The target is a DUF192 domain-containing protein from Clostridia.

Target sequence: MILNLDNNQLLCRHTIQANTFWKRLCGLLPYKSLPPGQGMLIAPCKSVHTFFMRFPIDVIYLDRELRVLALYENVPRGKTLPYHKKAYSVLELPAGTIKATGTQAGHRLQAGAG

Starting binder sequence: DEEYKFTEEELFFLLKFGFSQKFEEFDDLDEEIKNNPEISELYKEFKEAYSYFEYLYDNGIFSPEDFEELKEMLEEIDDAFEELIYLLENQ

Predicted structure:
């Protein structure tokens, strides 16, 4: 699960871990949809793309301490997002989650066991 | 839970993106780390893997076995890279 510590909003209840080279590269490409409450944490990761994806997503870039560096809402398919040198991980969420939780740059997230 | 079948186009794009990202990670390393002999050797191995990928891509010689071989090479290189960086950053 991923929690926003600055406002106590739950970003996702169940987090898919993409922690091998191939899983990080594939991202959400194998998925038909991402249900509410489910996200993917891609680590280590400094950039992502949405080419060939079947649904839009929200994307959050995080440093090693899970502080929000950048946010991209409702990213459609066919985009390459910027490389962030300071990023350690990227959180991919159902589109609309950033807005619904009020998550902003500078907020600190917490990852918990599942 | 069902395994998604990647098209050849998807596989080439994913591999090209993966190579591009890793090149950028190598380029971002501090100069001292770049000059570390183990890092230098790993970069050389990575460039050889990229040359093999380009050869297959340019010549249209791409089989499921070639894909699996490239995937395995990249996973091994990535694992070694992450381990070396962790050790060097925590000395």
């Amino acid at each position: 699960m991923i929690l926003n510590l600055d406002n106590n909003q739950l970003l996702c209840r169940h987090t898919i871990q993409a922690n091998t080279f191939w899983k990080r590269l594939c991202g959400l490409l194998p998925y038909k949809s991402l249900p509410p409450g489910q996200g993917m944490l891609i680590a280590p990761c400094k950039s992502v793309h949405t080419f060939f994806m079947r649904f839009p997503i929200d994307v959050i870039y995080l440093d090693r301490e899970l502080r929000v560096l950048a946010l991209y809402e409702n990213v459609p398919r066919g985009k390459t997002l910027p490389y962030h040198k300071k990023a350690y991980s990227v959180l991919e969420l159902p589109a609309g989650t950033i807005k619904a939780t009020g998550t902003q740059a500078g907020h600190r997230l917490q990852a918990g066991a599942g | 839970d069902e395994e998604y079948k990647f098209t050849e186009e998807e596989l080439f794009f994913l591999l090209k993106f993966g190579f591009s990202q890793k090149f950028e990670e190598f380029d971002d390393l501090d100069e001292e780390i770049k000059n570390n002999p183990e890092i230098s050797e790993l970069y050389k191995e990575f460039k050889e893997a990229y040359s093999y990928f380009e050869y297959l891509y340019d010549n249209g010689i791409f089989s499921p076995e070639d894909f699996e071989e490239l995937k395995e090479m990249l996973e091994e290189i990535d694992d070694a890279f992450e381990e070396l960086i962790y050790l060097l950053e925590n000395q």

All structures and changes in binding described here are computed predictions, not laboratory measurements.

What happens with Phe17Leu, in the binder's first helix, where the phenylalanine rests against Leu25, Val48 and His49 of the target?

Result: The variant is a poorer predicted binder than the starting design, which remains the current lead. Leucine keeps target His49 and picks up Phe51, but lets go of Leu25 and Val48. A broad aromatic ring probably spans this patch better than a smaller, branched side chain.

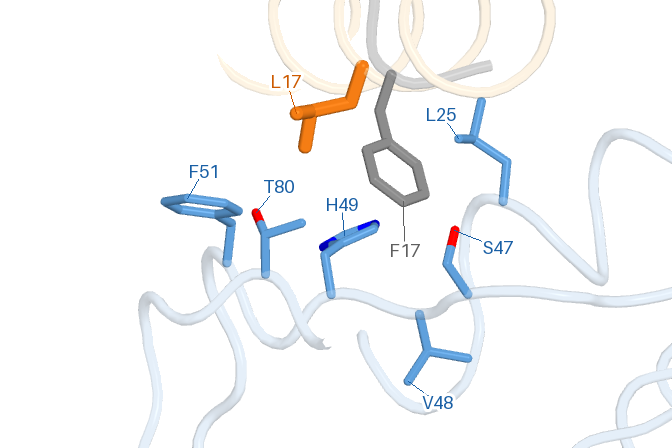
Phe17Leu, with the old side chain in gray, the new one in orange, and target Leu25, Ser47, Val48, His49, Phe51 and Thr80 in blue. Each close-up shows one of several predicted models, with close polar atoms joined by dashes; the text follows the consensus of the predictions, so the two can differ.

What does Glu24Arg do, reversing the charge of a first-helix residue that lies against target Tyr83?

Result: Predicted binding is about the same, and the mutation is not kept. Arginine lies against the same tyrosine, which suggests that the contact depends more on the side chain's carbon stem than on its charge.

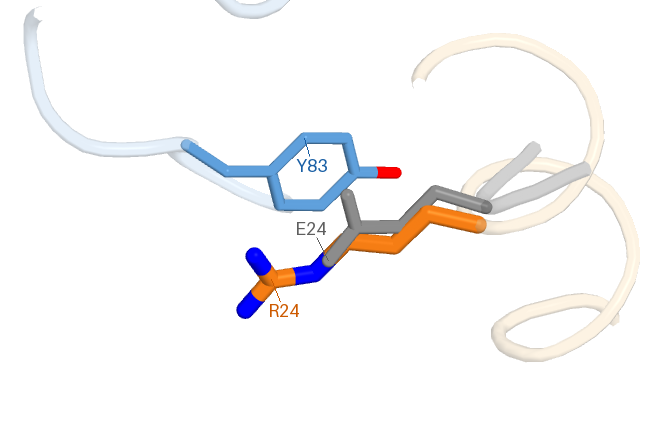
Glu24Arg beside target Tyr83.

How does Gly18Ala fare, adding a methyl group where the first helix only grazes target Phe21 and Leu25?

Result: This is a better predicted binder, and it becomes the current lead. Alanine settles against target Leu25. Farther along, binder Glu25 meets target Tyr83, and binder Asp28 gains a backbone hydrogen bond to target Lys85. The methyl probably fills a small hydrophobic gap, and alanine may also steady the helix better than glycine.

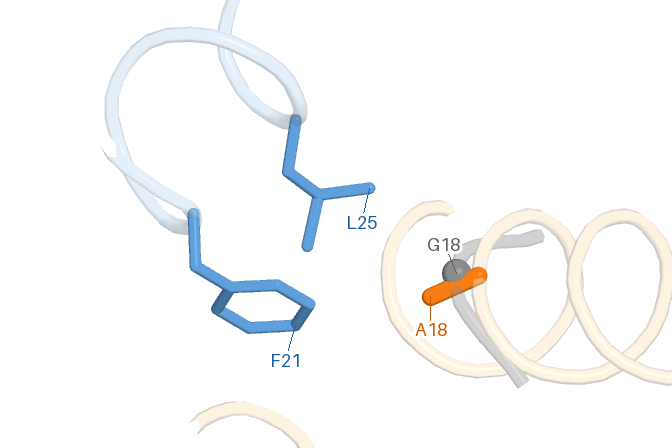
Gly18Ala with target Phe21 and Leu25.

What about Phe17Trp, given that the current lead's phenylalanine touches target Ser47, Val48 and His49?

Result: Tryptophan makes a better predicted binder and is carried forward alongside Ala18. It keeps those neighbors and also reaches target Thr80. The larger ring system seems to cover more of this loop surface, enough to outweigh the loss of backbone hydrogen bonds from binder Gln21 to target Ser47 and from binder Asp28 to target Lys85.

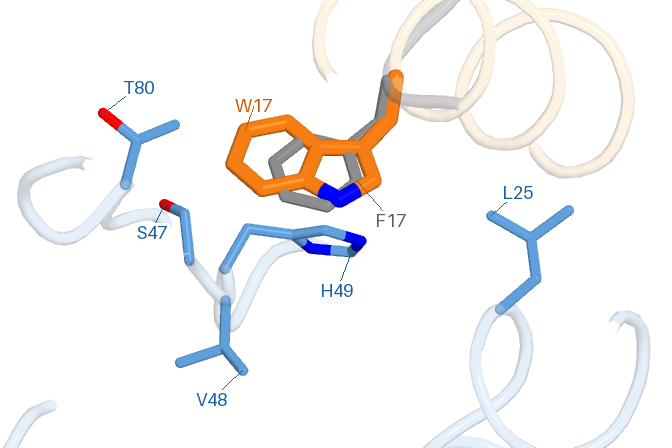
Phe17Trp among target Leu25, Ser47, Val48, His49 and Thr80.

What follows from Leu74Tyr and Glu82Tyr in the binder's fourth helix, where the leucine contacts target Phe21 and the glutamate contacts target Pro44?

Result: Together they give a poorer predicted binder, and neither is kept. Each tyrosine retains its predecessor's partner, but binder Ala18 loses target Leu25 and binder Asp78 loses target Phe21. The added bulk may disturb nearby packing, though the effect cannot be assigned to either mutation alone.

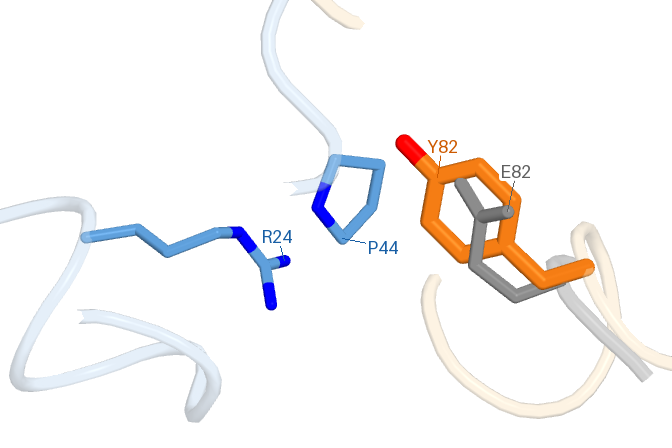
Glu82Tyr near target Arg24 and Pro44.

How does the binder respond to Asn36Asp, in a loop with no lasting target contact, combined with Glu82Asn, which replaces the glutamate against target Pro44?

Result: The variant is a better predicted binder, so both mutations join the current lead. Binder Asp36 still has no stable partner on the target, and Asn82 only brushes target Arg24 and Pro44. The contacts do not explain the gain, and either mutation could be responsible.

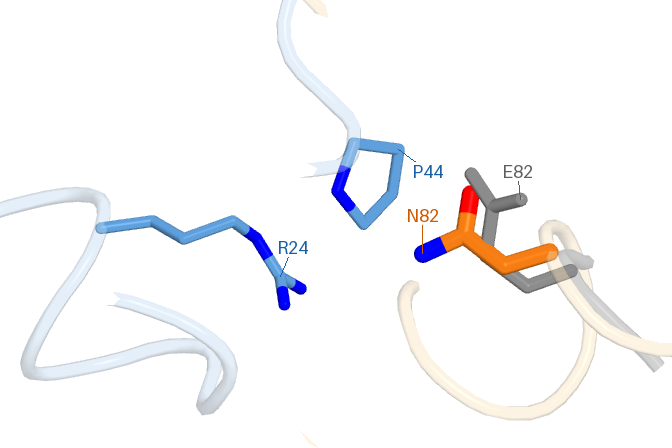
Glu82Asn near target Arg24 and Pro44.

What is the effect of Phe6Leu, in the binder's opening loop, where the ring nestles against target Trp22, Cys26 and Leu29?

Result: A much poorer predicted binder emerges, and Phe6 stays. Leucine holds on to target Trp22 alone. Binder Tyr4 picks up target Leu29, but binder Ala18 loses target Leu25. Leucine is hydrophobic too, so what is missing is probably the reach and flat face of the ring.

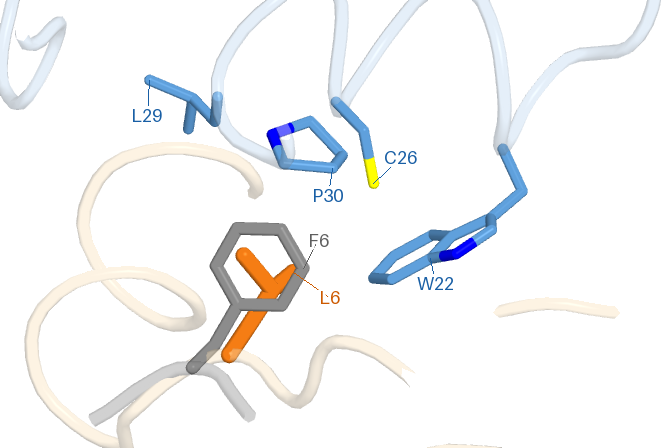
Phe6Leu with target Trp22, Cys26, Leu29 and Pro30.

What comes of pairing Trp17Phe with Leu87Glu, when the tryptophan touches target Ser47, Val48, His49 and Thr80 and the fourth-helix leucine has no consistent target contact?

Result: The pair yields a poorer predicted binder and is dropped. Phenylalanine no longer reaches target Thr80, while binder Glu87 stays out of contact. This agrees with the earlier advantage of tryptophan, although the new glutamate may contribute as well.

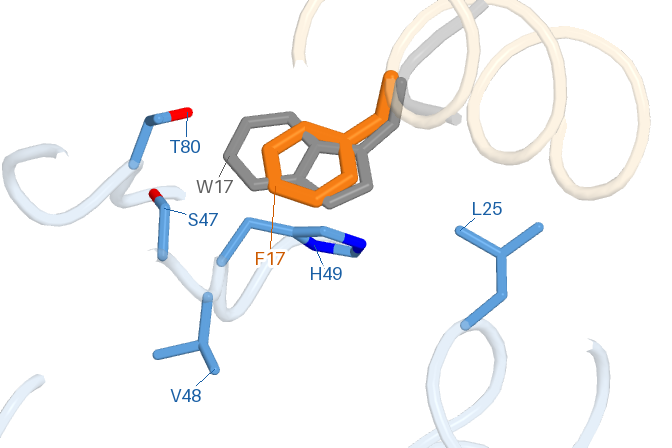
Trp17Phe among target Leu25, Ser47, Val48, His49 and Thr80.

How does Phe13Met turn out, placing a flexible chain where a first-helix ring meets target His49, Phe51 and Phe52?

Result: It is a poorer predicted binder, leaving the current lead unchanged. Methionine keeps the target's phenylalanines but loses His49, and new contacts from binder Leu14 to target Trp22 and Cys26 do not compensate. This aromatic cluster likely prefers a rigid ring as its partner.

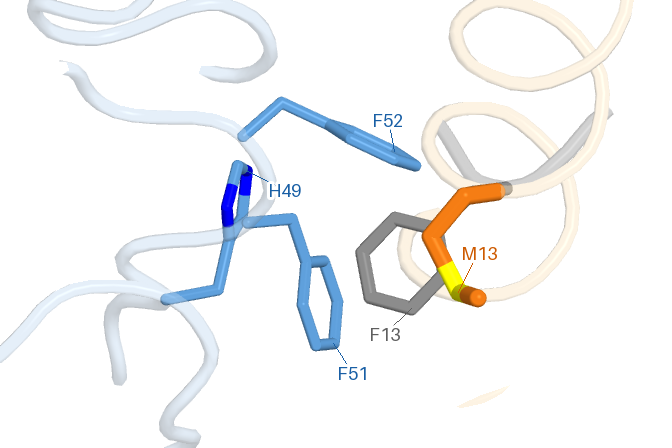
Phe13Met against target His49, Phe51 and Phe52.

What does Asp30Trp do at a binder loop position that only skims target Lys85?

Result: The variant is neither a better nor a poorer predicted binder to any clear degree, and it is set aside. Tryptophan finds no lasting contact with the target. A large hydrophobic side chain presumably adds little without a surface to lie on.

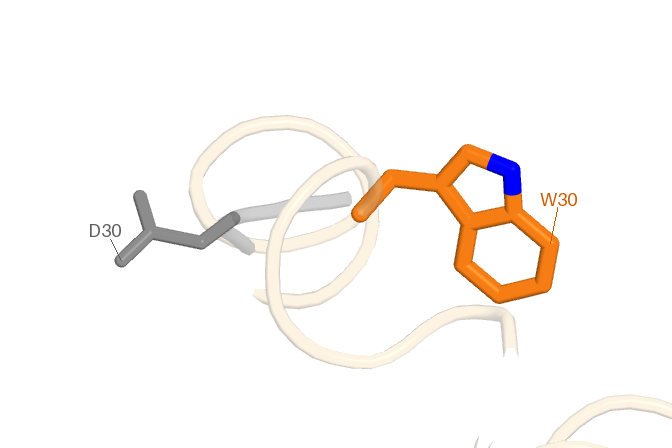
Asp30Trp, with the old binder overlaid on the new pose and no target residue near enough to be drawn.

What happens when Glu25Phe, at a first-helix contact with target Tyr83, accompanies Leu74Lys, at a fourth-helix contact with target Phe21?

Result: This is a far poorer predicted binder, and both mutations are discarded. The binder cannot be placed on the target with confidence, so there are no new contacts to interpret. A lysine charge beside target Phe21 could be costly, but the new phenylalanine cannot be ruled out as the cause.

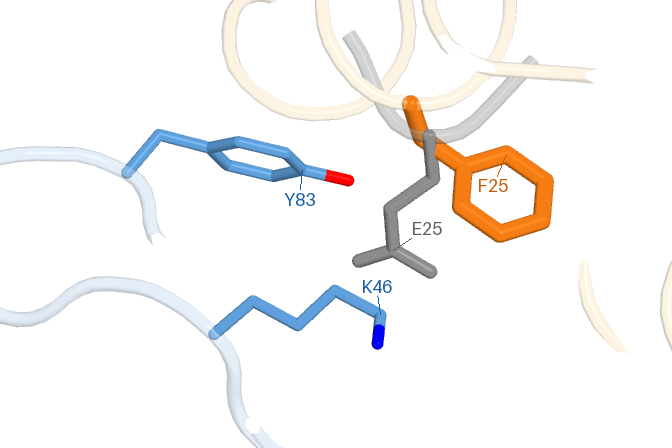
Glu25Phe with target Lys46 and Tyr83.

And Glu2Asn with Asn82His, where the loop glutamate has no regular target partner and the asparagine lightly touches target Arg24 and Pro44?

Result: The variant is a comparable predicted binder, and the current lead stands. Histidine rests on target Pro44, while binder Asn2 remains unengaged. Glutamate and tyrosine also reach that proline from position 82, so touching it seems to count for little in itself.

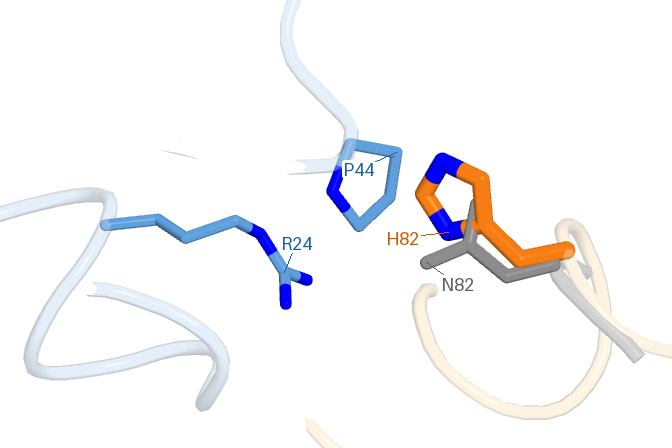
Asn82His near target Arg24 and Pro44.

What is the effect of Asp30Asn, which removes the charge from the binder loop residue in glancing contact with target Lys85?

Result: Predicted binding hardly moves, and Asp30 stays. Asparagine forms no persistent target contact. Taken with the tryptophan variant, this suggests that any attraction between the aspartate and target Lys85 matters little.

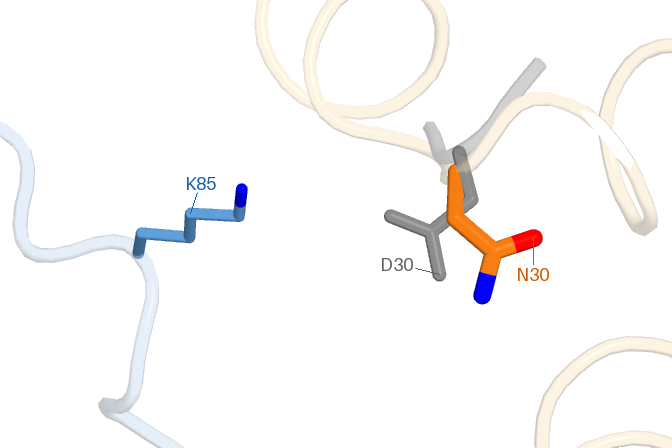
Asp30Asn beside target Lys85.

How does Asp78Trp fare, replacing a fourth-helix residue that leans on target Phe21 and forms a salt bridge with target Arg24?

Result: The mutation produces a much poorer predicted binder and is not adopted. Tryptophan still touches target Phe21, but the salt bridge disappears and binder Ala18 parts from target Leu25. Binder Glu25 and Tyr86 gain contacts with target Lys46 and Arg64, respectively. The lost charge pair, perhaps compounded by crowding, probably outweighs these additions.

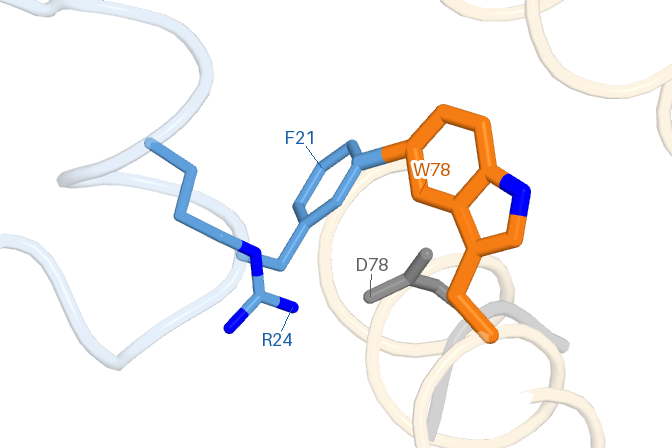
Asp78Trp with target Phe21 and Arg24.

What do Trp17Tyr and Lys71Tyr do together, where the tryptophan covers target Ser47, Val48, His49 and Thr80 and the fourth-helix lysine lies along target Trp22?

Result: They make a poorer predicted binder, so neither goes forward. Binder Tyr17 hydrogen-bonds to target Ser47 and to the backbone of Ser47 and Val48, but loses Thr80. Binder Tyr71 spreads over target Phe21, Trp22 and Leu25, while binder Ala18 loses its hold on target Phe21 and Leu25. Reduced coverage at position 17 or displacement of the alanine could each explain the decline.

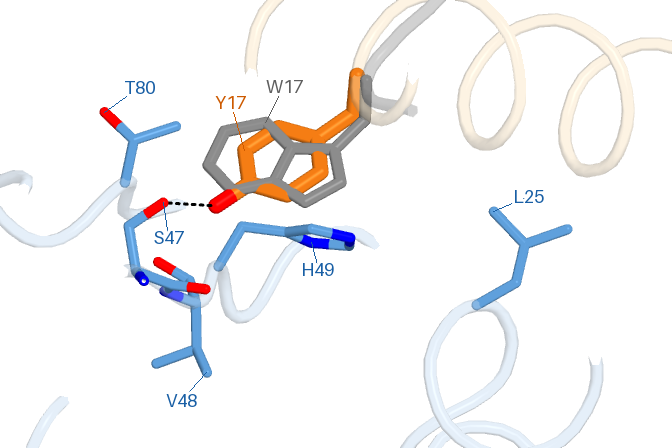
Trp17Tyr among target Leu25, Ser47, Val48, His49 and Thr80.

What about Tyr86Glu, late in the fourth helix, where the tyrosine makes only faint contact with target Arg64?

Result: As a predicted binder it is on a par with the current lead, which is retained. Glutamate forms a salt bridge with target Arg64. That pair may be exposed enough to water that it brings little net benefit.

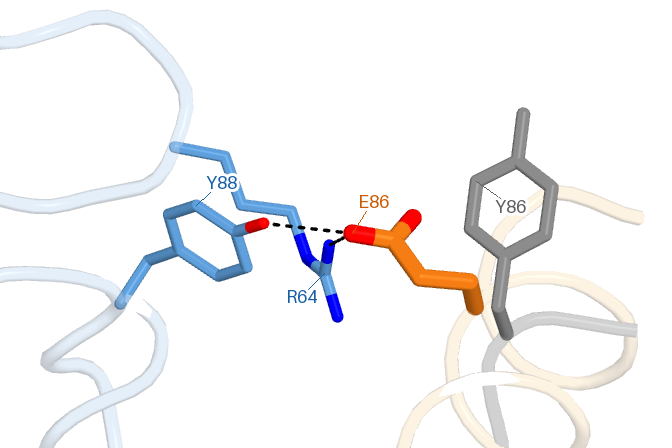
Tyr86Glu with target Arg64 and Tyr88.

How does Gln21His play out, at a first-helix position that just grazes target Ser47 and Tyr83 in the current lead?

Result: Histidine gives a poorer predicted binder and is not kept. It sits against target Ser47 and hydrogen-bonds to that residue's backbone, so the contacts offer no clear reason for the decline.

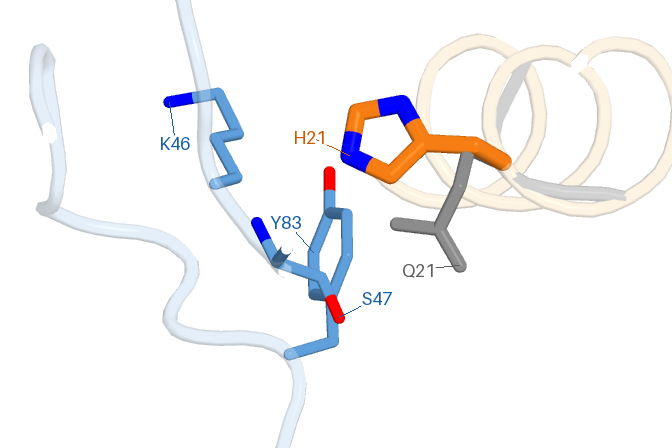
Gln21His near target Lys46, Ser47 and Tyr83.

What comes of Ala18Leu with Glu75Met, when the alanine sits against target Phe21 and Leu25 and the fourth-helix glutamate also touches target Phe21?

Result: The variant is a far poorer predicted binder, and the current lead holds. Both new side chains contact target Phe21, but binder Leu18 does not keep target Leu25. Leucine may be too large for a space that suits a methyl group, although the methionine's share is unknown.

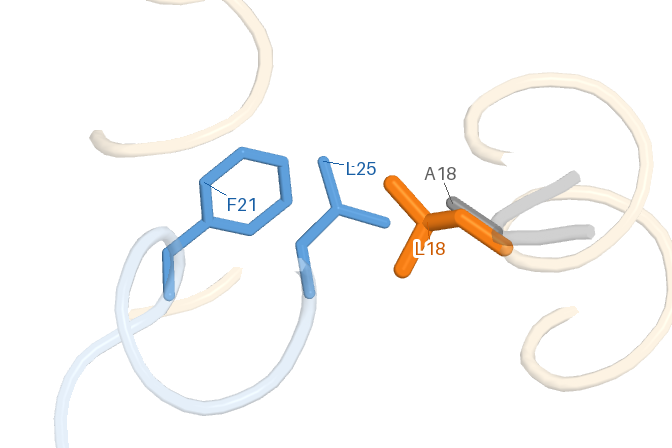
Ala18Leu with target Phe21 and Leu25.

Which design comes out best overall?

It is the one carrying Phe17Trp, Gly18Ala, Asn36Asp and Glu82Asn. It is a far better predicted binder than the starting design, and its interface is modelled with confidence.

Final binder sequence: DEEYKFTEEELFFLLKWAFSQKFEEFDDLDEEIKNDPEISELYKEFKEAYSYFEYLYDNGIFSPEDFEELKEMLEEIDDAFNELIYLLENQ

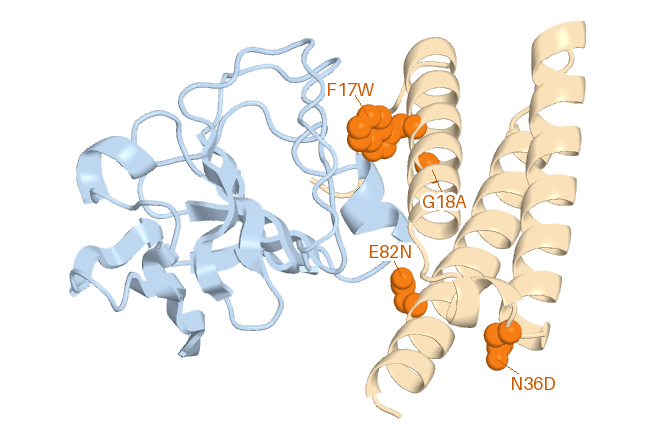
The whole final complex, with the target in pale blue, the binder in pale orange and the side chains that differ from the start as orange spheres.

What does this target want from a binder?

The predictions favor aromatic side chains along the binder's opening loop and first helix: Phe6 against target Trp22, Cys26 and Leu29, Phe13 against target His49, Phe51 and Phe52, and Trp17 across target Ser47, Val48, His49 and Thr80. At binder position 18 they favor a small hydrophobic side chain, with alanine fitting against target Phe21 and Leu25. Binder Leu14 adds packing on target Leu25 and Leu29.

On the fourth helix, the favored design keeps Leu74 against target Phe21 and the acidic Asp78 paired with target Arg24, while binder Phe67 and Lys71 cover target Trp22. Binder Asp36 and Asn82 are favored as a pair, for reasons the contacts leave open, and positions 24, 30 and 86 tolerate the substitutions tried.

The predictions argue against shrinking the aromatic anchors or trading the Asp78 salt bridge for bulk. More tentatively, since those mutations come in pairs, they disfavor larger side chains or a new positive charge around target Phe21 and Leu25. Overall, they favor preserving close hydrophobic fit over simply adding hydrogen bonds or salt bridges.